# Side-chain edits at a nanobody interface with a FeoC domain protein

The target is an HTH-type transcriptional regulator from Clostridium that contains a FeoC domain. The sequence used may cover only one domain of the protein.

Target sequence: MLSKLLEGLEKALKNYKIKLTDNQIQSLSEILDFYSGGVIPMRTVRRELNLSMDETEDLMIYLETKGILKSAYKVYCPDKSECIREEIYDDVRDIPKAHCDKCDERCIYLKNIIVVFKVV

Starting binder, a nanobody (VHH) of 118 residues: QVQLQESGGGLVQAGGSLRLSCAGSGRTYHIYIMAWFRQAPGKEREFVSSIILSDGYTVYRDSVKGRFTIARDNAANAVYLQMNSLKPEDTAVYYCAAKRRFSRDFYWGQGTQVTVSS

The predicted pose of the binder on its target:
Amino acid sequence: MLSKLLEGLEKALKNYKIKLTDNQIQSLSEILDFYSGGVIPMRTVRRELNLSMDETEDLMIYLETKGILKSAYKVYCPDKSECIREEIYDDVRDIPKAHCDKCDERCIYLKNIIVVFKVV
Amino acid sequence: QVQLQESGGGLVQAGGSLRLSCAGSGRTYHIYIMAWFRQAPGKEREFVSSIILSDGYTVYRDSVKGRFTIARDNAANAVYLQMNSLKPEDTAVYYCAAKRRFSRDFYWGQGTQVTVSS
Repeated sequence: MLSKLLEGLEKALKNYKIKLTDNQIQSLSEILDFYSGGVIPMRTVRRELNLSMDETEDLMIYLETKGILKSAYKVYCPDKSECIREEIYDDVRDIPKAHCDKCDERCIYLKNIIVVFKVV
Repeated sequence: QVQLQESGGGLVQAGGSLRLSCAGSGRTYHIYIMAWFRQAPGKEREFVSSIILSDGYTVYRDSVKGRFTIARDNAANAVYLQMNSLKPEDTAVYYCAAKRRFSRDFYWGQGTQVTVSS
């Protein structure tokens, strides 16, 4: 399982624009294994691979293009006393357009979404 | 970073049409949604329409649905807003906005004035 993940990761990163060290690739494979089936924290990847935020963002998007990660959409509630929606949706289209009757335009789709990544 | 520039605003009579354009430049590959917002004098900025750049999925404010159409041109890093059946209530500065994947913040254009006379 981990060795297959490492091999797949090495293959996917062969032609990536930044040459990661063997230690960085090993660390990435361990992080992916740990968060398998769930949300991988971008901050953990940045810290463990000692990358800049921009490098980390680029790497995560690249791993998505390779099918290793998949985007999901975390919705925040701007007023937790009136609206308690803090859910992760696999498709942006699944985010409810309606919100609680006390959350005017503040719970609208665009203002309260951040992209997160799931390990495939 | 990302720069957004709107164009196409102007003065039009009620019932008329305008087409707004927004061109993006710079590091645009992290942008996944583009949108139009508007702000009338003394009012808060409000959502008008958005489009997901990867698949073209669109969302509209209810009051403009059926009258406004958002479209993308990914090769040109641009989005457009076709505004038909314009009403005086549509008078506002229209802002192009771009949403990064990893932030709740938008990049904003400087805005273009749309004035609909009765």

The site on the target spans an acidic helix bearing D54, E57 and D58, a hydrophobic strand running from I113 to F117, and patches around R93 and L110. Numbering is sequential along each chain and follows no antibody scheme. All structures and binding effects described here are computed, not measured in a laboratory.

## 1. K99Y

Introducing K99Y is predicted to lower binding to the target. In the starting design, this CDR3 lysine lies against target L110 and I113 and hydrogen-bonds to their backbone. A rigid tyrosine ring probably cannot reproduce those bonds, although the variant yields no reliable bound structure to inspect. The starting design remains the running best.

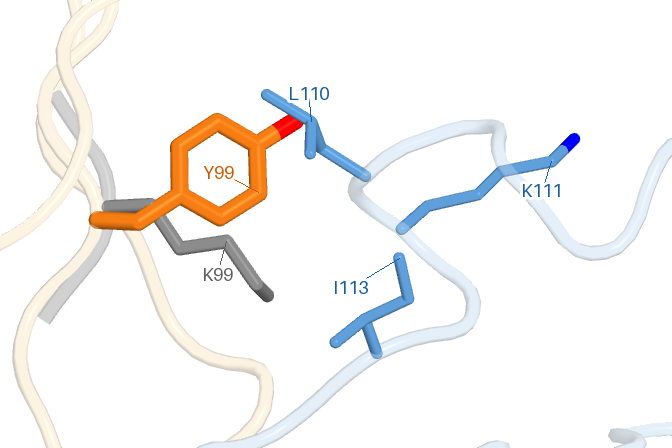
K99Y is shown near target L110, K111 and I113, with the old side chain in gray, the new one in orange and target residues in blue. These views use one predicted model apiece and draw its polar contacts as dashes; the text counts only contacts that most of the models share.

## 2. D55E

What D55E produces in the prediction is essentially unaltered binding. The longer CDR2 acid keeps the salt bridge to target R93 and adds a hydrogen bond to target Y73. The extra bond brings no evident benefit, and the edit is not kept.

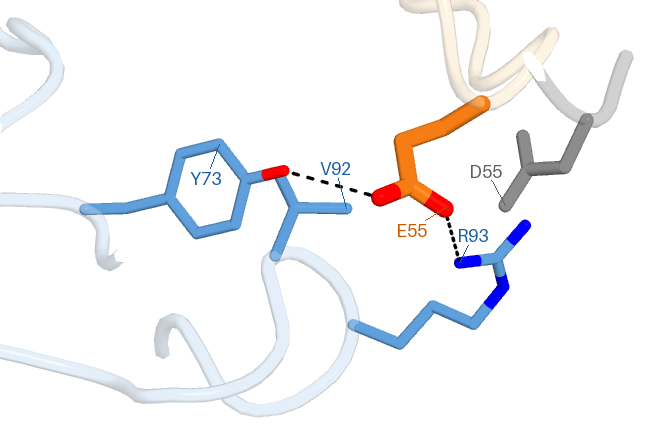
D55E is shown with target Y73, V92 and R93.

## 3. Y32L

The Y32L variant's affinity for the target is estimated to be higher than that of the running best. The CDR1 tyrosine rests on target Y73 and V115, whereas leucine sits against I113 and V115. Binder K99 and R104 also gain contact with target K111, while K99 stops packing against I113. A smaller aliphatic side chain may fit the branched residues of the target strand more closely. Y32L is carried forward.

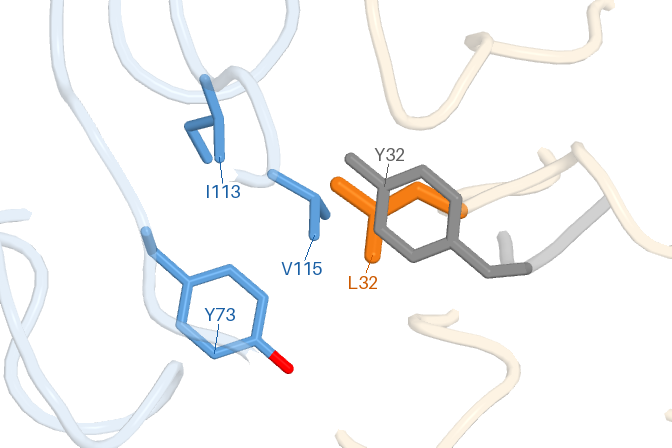
Y32L is shown with target Y73, I113 and V115.

## 4. R100Y+R101H

With R100Y+R101H, the computed affinity falls. In CDR3, Y100 gives up the arginine's salt bridge to target E57 and finds no lasting partner, while H101 preserves the packing and backbone hydrogen bond with target V115. Binder R27 also loses its salt bridges to target D54 and D58. Reduced charge pairing with the acidic helix is a plausible cause, but neither edit is isolated. Both are discarded.

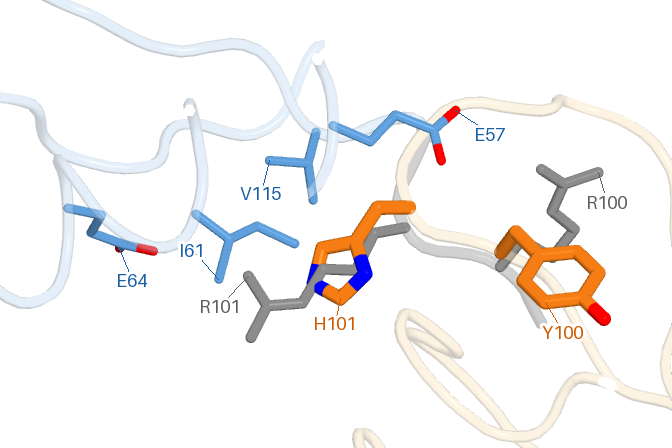
R100Y+R101H is shown with target E57, I61, E64 and V115.

## 5. K99T

As a variant of the running best, K99T is predicted to be a much weaker binder. Lysine extends along target L110 and K111 and bonds to the I113 backbone, but the threonine variant cannot be placed on the target with confidence. Together with step 1, this suggests that the position needs lysine's flexible reach and terminal amine. K99 stays.

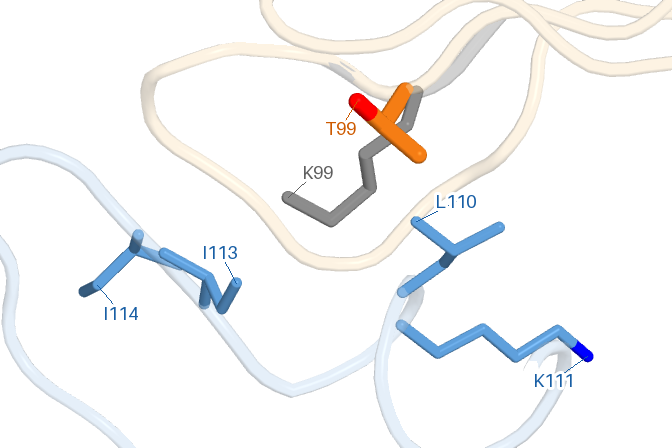
K99T is shown with target L110, K111, I113 and I114.

## 6. R27Y+F102M

Introducing R27Y+F102M is expected to lower binding. R27 in CDR1 forms salt bridges with target D54, E57 and D58, and tyrosine makes no persistent contact in their place. F102 in CDR3 nestles among target M42, E57, I61, V115 and F117, and methionine loses I61 and V115. Either the missing charge or the reduced packing could be responsible, and the pair is dropped.

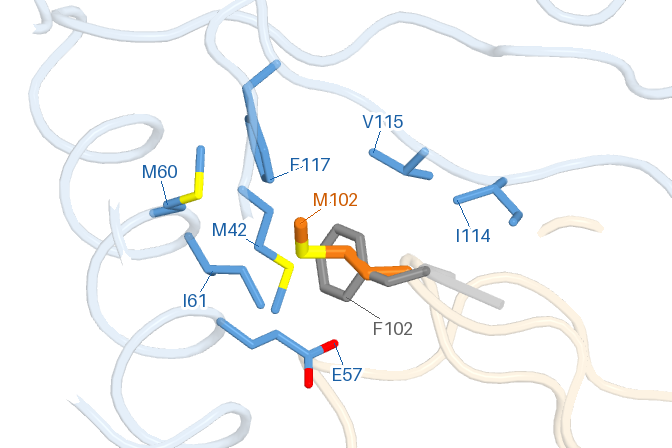
F102M is shown with target M42, E57, I61, V115 and F117.

## 7. Y57V

The Y57V variant's affinity is estimated to be close to that of the running best. This CDR2 position trades contact with target K97 for contact with R93, and binder F37 reaches target L110. The aromatic ring appears dispensable here, but the running best keeps its tyrosine.

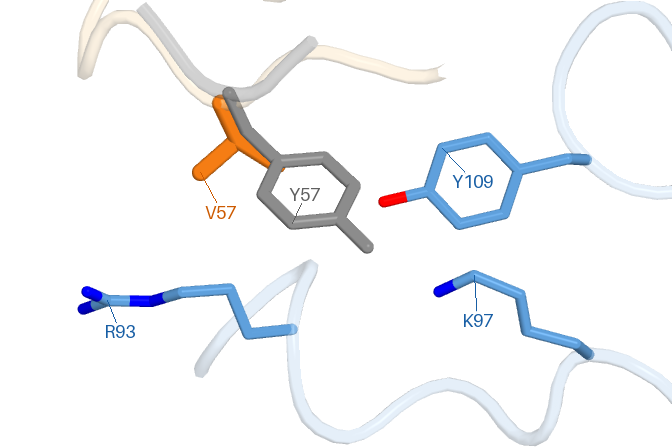
Y57V is shown with target R93, K97 and Y109.

## 8. F102N

With F102N, the modelled affinity falls. Asparagine hydrogen-bonds to the backbone of target V115 but, of the ring's packing partners, retains only M42. Binder R27 also loses its bridge to target E57 and sits near the like-charged target K17. A small polar amide probably cannot make up for the lost hydrophobic burial, and F102 is retained.

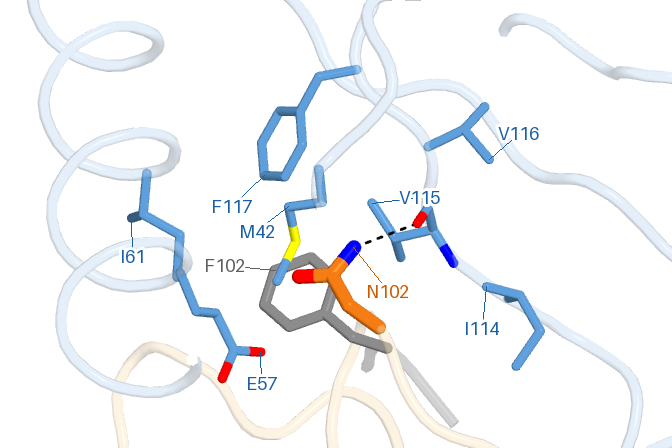
F102N is shown with target M42, E57, I61, V115 and F117.

## 9. D55Q+R104F

As a variant of the running best, D55Q+R104F is a stronger predicted binder. Binder D55 at this stage lies near another acid, target D91, whereas neutral Q55 hydrogen-bonds to target Y73 and touches V92. In CDR3, F104 keeps the arginine's contacts with target K111 and I114 and exchanges N112 for Y76. Relief of charge repulsion and new aromatic packing could both contribute, and this step does not separate them. Both edits are carried forward.

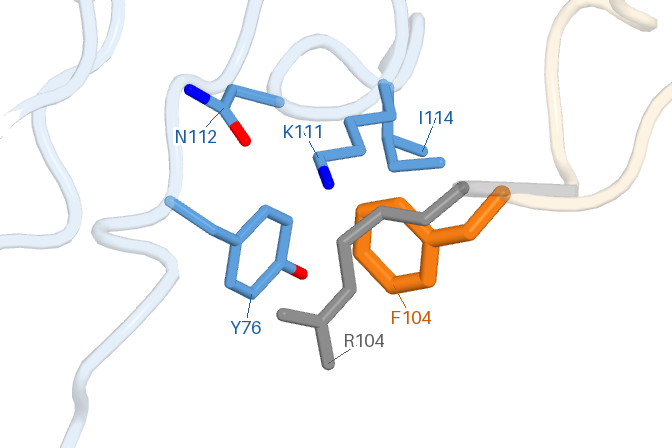
R104F is shown with target Y76, K111, N112 and I114.

## 10. F102Y+F106W

F102Y+F106W produces weaker predicted binding. Y102 contacts the same target residues as phenylalanine, while W106, also in CDR3, no longer holds against target L110. Binder F37 likewise leaves L110, and binder R101 loses a salt bridge to target E64. The added hydroxyl, the bulkier indole or both may fit poorly. Neither edit is kept.

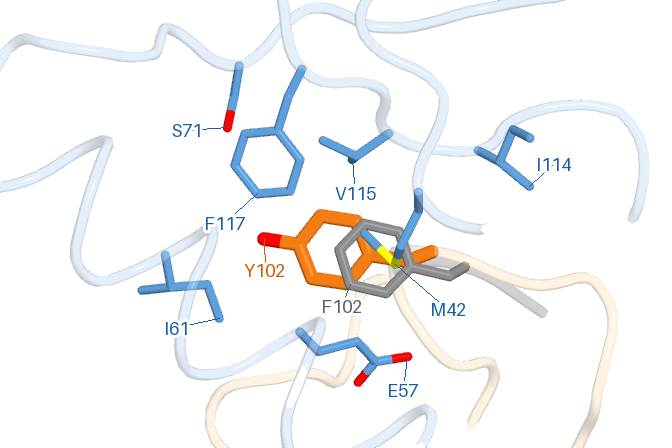
F102Y is shown with target M42, E57, I61, S71, V115 and F117.

## 11. R27N+S50L

Introducing R27N+S50L is predicted to lower binding. Short, neutral N27 loses the salt bridges to target D54 and D58. In CDR2, L50 touches target L110 as serine does, but binder F37, F47 and K99 all stop packing against that leucine. Lost charge pairing and crowding around L110 are both possible explanations, and the running best is unchanged.

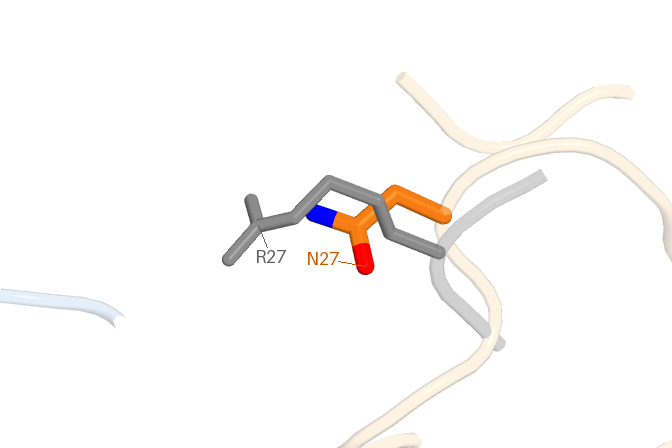
R27N is shown with the old binder superimposed on the new pose and no target residue near enough to draw.

## 12. L32A+R100W

The L32A+R100W variant's affinity is estimated to be far lower than that of the running best. The edits shorten the leucine that meets target V115 and remove the arginine that pairs with target D54 and E57. No dependable complex emerges, so the loss of hydrophobic and ionic anchoring is only an inferred cause. Both edits are discarded.

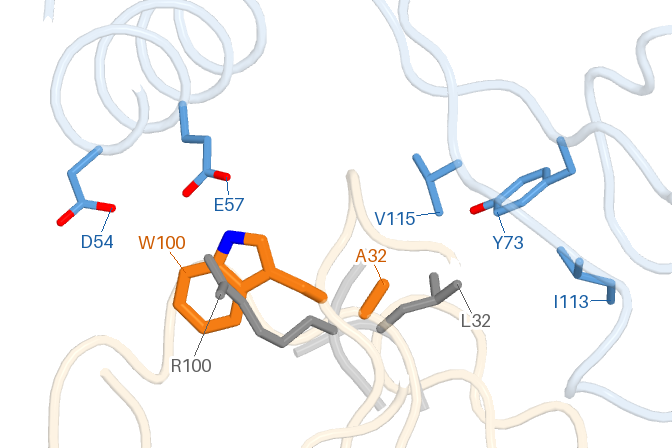
L32A+R100W is shown with target D54, E57, Y73, I113 and V115.

## 13. I33A

With I33A, the computed affinity rises. The CDR1 alanine still contacts target L110, while binder L32 gains target I113 and binder F106 gains target K111. In exchange, binder F37 and F47 leave L110, and binder R100 loses its bridge to target E57. The smaller side chain may let its neighbors settle closer, though these mixed changes do not clearly explain the gain. I33A is carried forward.

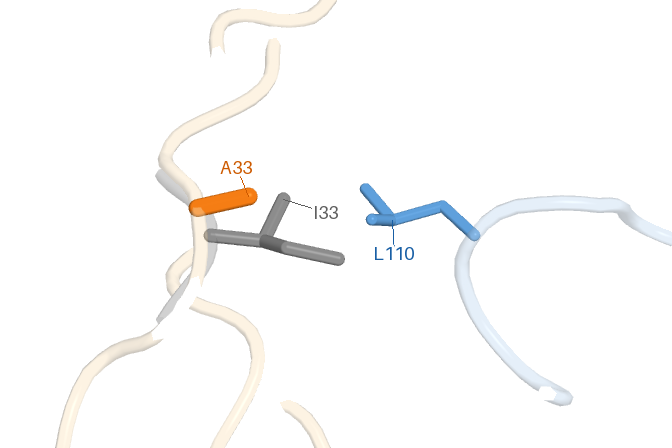
I33A is shown with target L110.

## 14. Q55N

As a variant of the running best, Q55N is predicted to bind about equally well. The shorter amide loses the hydrogen bond to target Y73 and only grazes D91, V92 and R93. As in step 2, the bond to Y73 seems to count for little. Q55 stays.

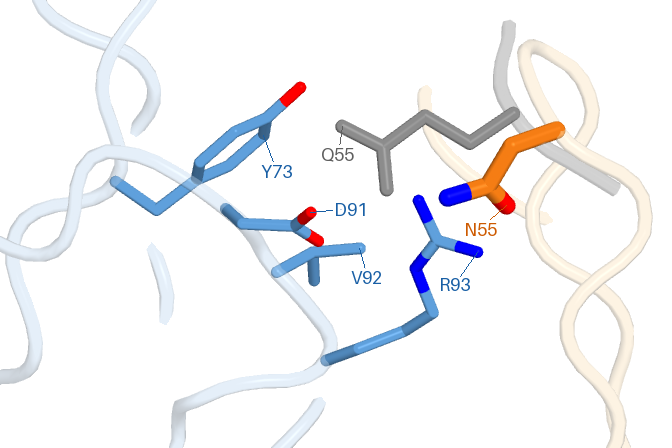
Q55N is shown with target Y73, D91, V92 and R93.

## 15. Y57S+F102L

Introducing Y57S+F102L is expected to lower binding. Serine replaces the tyrosine's packing against target V92 and R93 with a hydrogen bond to K97. Leucine keeps most of the phenylalanine's partners but misses target I61. Reduced packing at either position may outweigh new contacts elsewhere, including those of binder F37 and F47 with target C107 and R106, respectively. The pair is dropped.

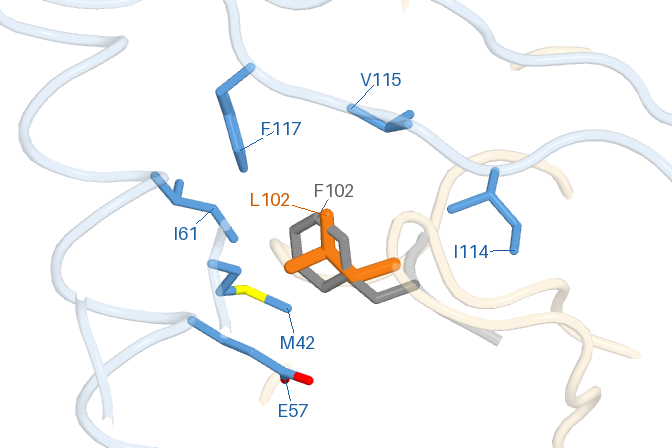
F102L is shown with target M42, E57, I61, V115 and F117.

## 16. Q55E

What Q55E produces is nearly unaltered predicted binding. Glutamate stays against target V92 and trades the Y73 hydrogen bond for a salt bridge and a backbone hydrogen bond with target R93. Binder Y57 adds a hydrogen bond to target K97. These polar arrangements appear interchangeable, and the edit is not kept.

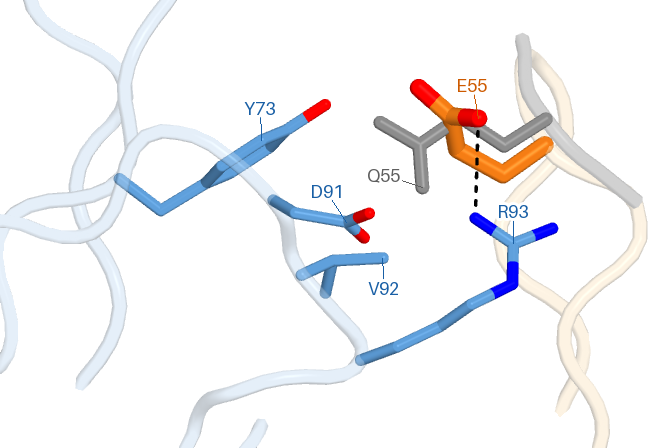
Q55E is shown with target Y73, D91, V92 and R93.

## 17. Y29S+R101K

The Y29S+R101K variant's affinity is estimated to be higher than that of the running best. CDR1 position 29 only brushes target I61, whether as tyrosine or serine. K101 preserves the packing and backbone hydrogen bond with target V115 but loses the salt bridge to E64, and binder F47 gains target C107. The contacts do not account for the improvement or assign it to either edit. Both are carried forward.

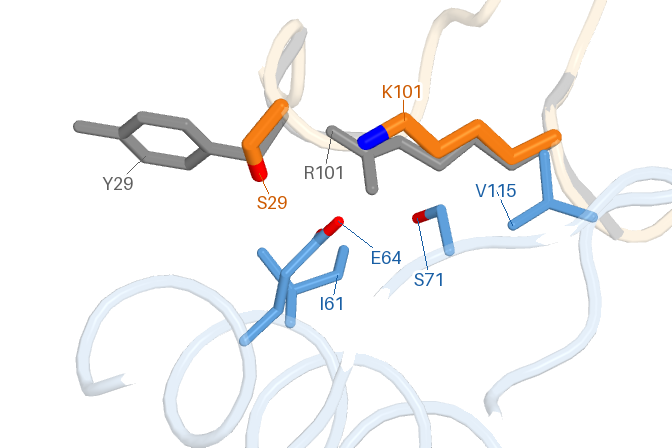
Y29S+R101K is shown with target I61, E64, S71 and V115.

## 18. F102Y

With F102Y alone, the modelled affinity falls. The ring still meets target M42, E57, I61, V115 and F117, but binder H30 loses its packing against target E57 and its hydrogen bonds to E57 and D58. The hydroxyl may be hard to accommodate in this largely nonpolar pocket without disturbing nearby contacts. The edit is discarded.

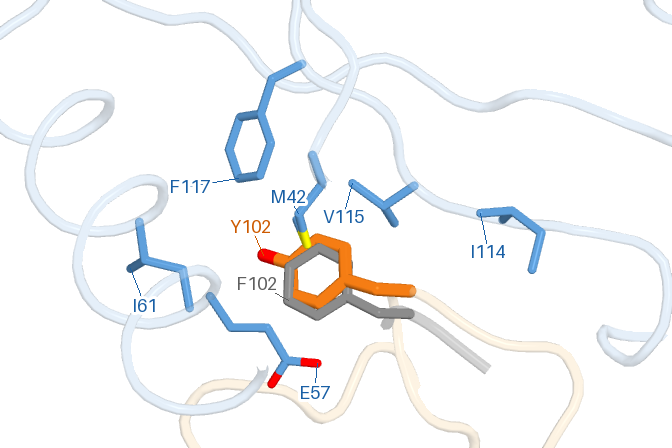
F102Y is shown with target M42, E57, I61, I114, V115 and F117.

## The final design and what the target favors

The overall best is the design from step 17, Y29S+Y32L+I33A+D55Q+R101K+R104F. It is predicted to bind far better than the starting design, and its interface is modelled with confidence.

Final sequence: QVQLQESGGGLVQAGGSLRLSCAGSGRTSHILAMAWFRQAPGKEREFVSSIILSQGYTVYRDSVKGRFTIARDNAANAVYLQMNSLKPEDTAVYYCAAKRKFSFDFYWGQGTQVTVSS

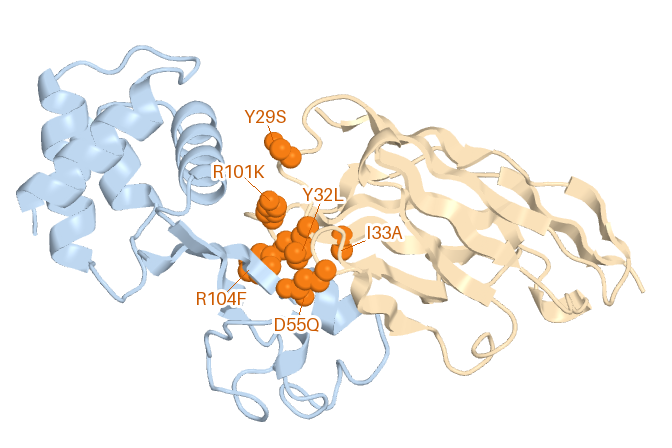
The whole final complex is shown with the target in pale blue, the binder in pale orange and side chains that differ from the start as orange spheres.

The predictions favor a binder anchored by CDR3. Phenylalanine suits position 102, between the target's acidic helix and hydrophobic strand, and lysine suits position 99, where it reaches the backbone of target I113. Position 101 pairs with target V115 through its main chain, a bond that survives with arginine, histidine or lysine.

Against the acidic helix, the favored designs keep binder R27, H30 and R100, although the arginines are only replaced alongside other edits and H30 is never edited. Near target L110 and the strand, the predictions favor leucine over tyrosine at binder position 32 and alanine over isoleucine at 33. Binder F104 and F106 supply further packing, though neither is tested alone. Position 55 tolerates acids and amides, and position 57 accepts valine.

The edits to avoid, by these predictions, are those that replace K99 or add polarity at position 102, and probably those that remove positive charge facing the acidic helix.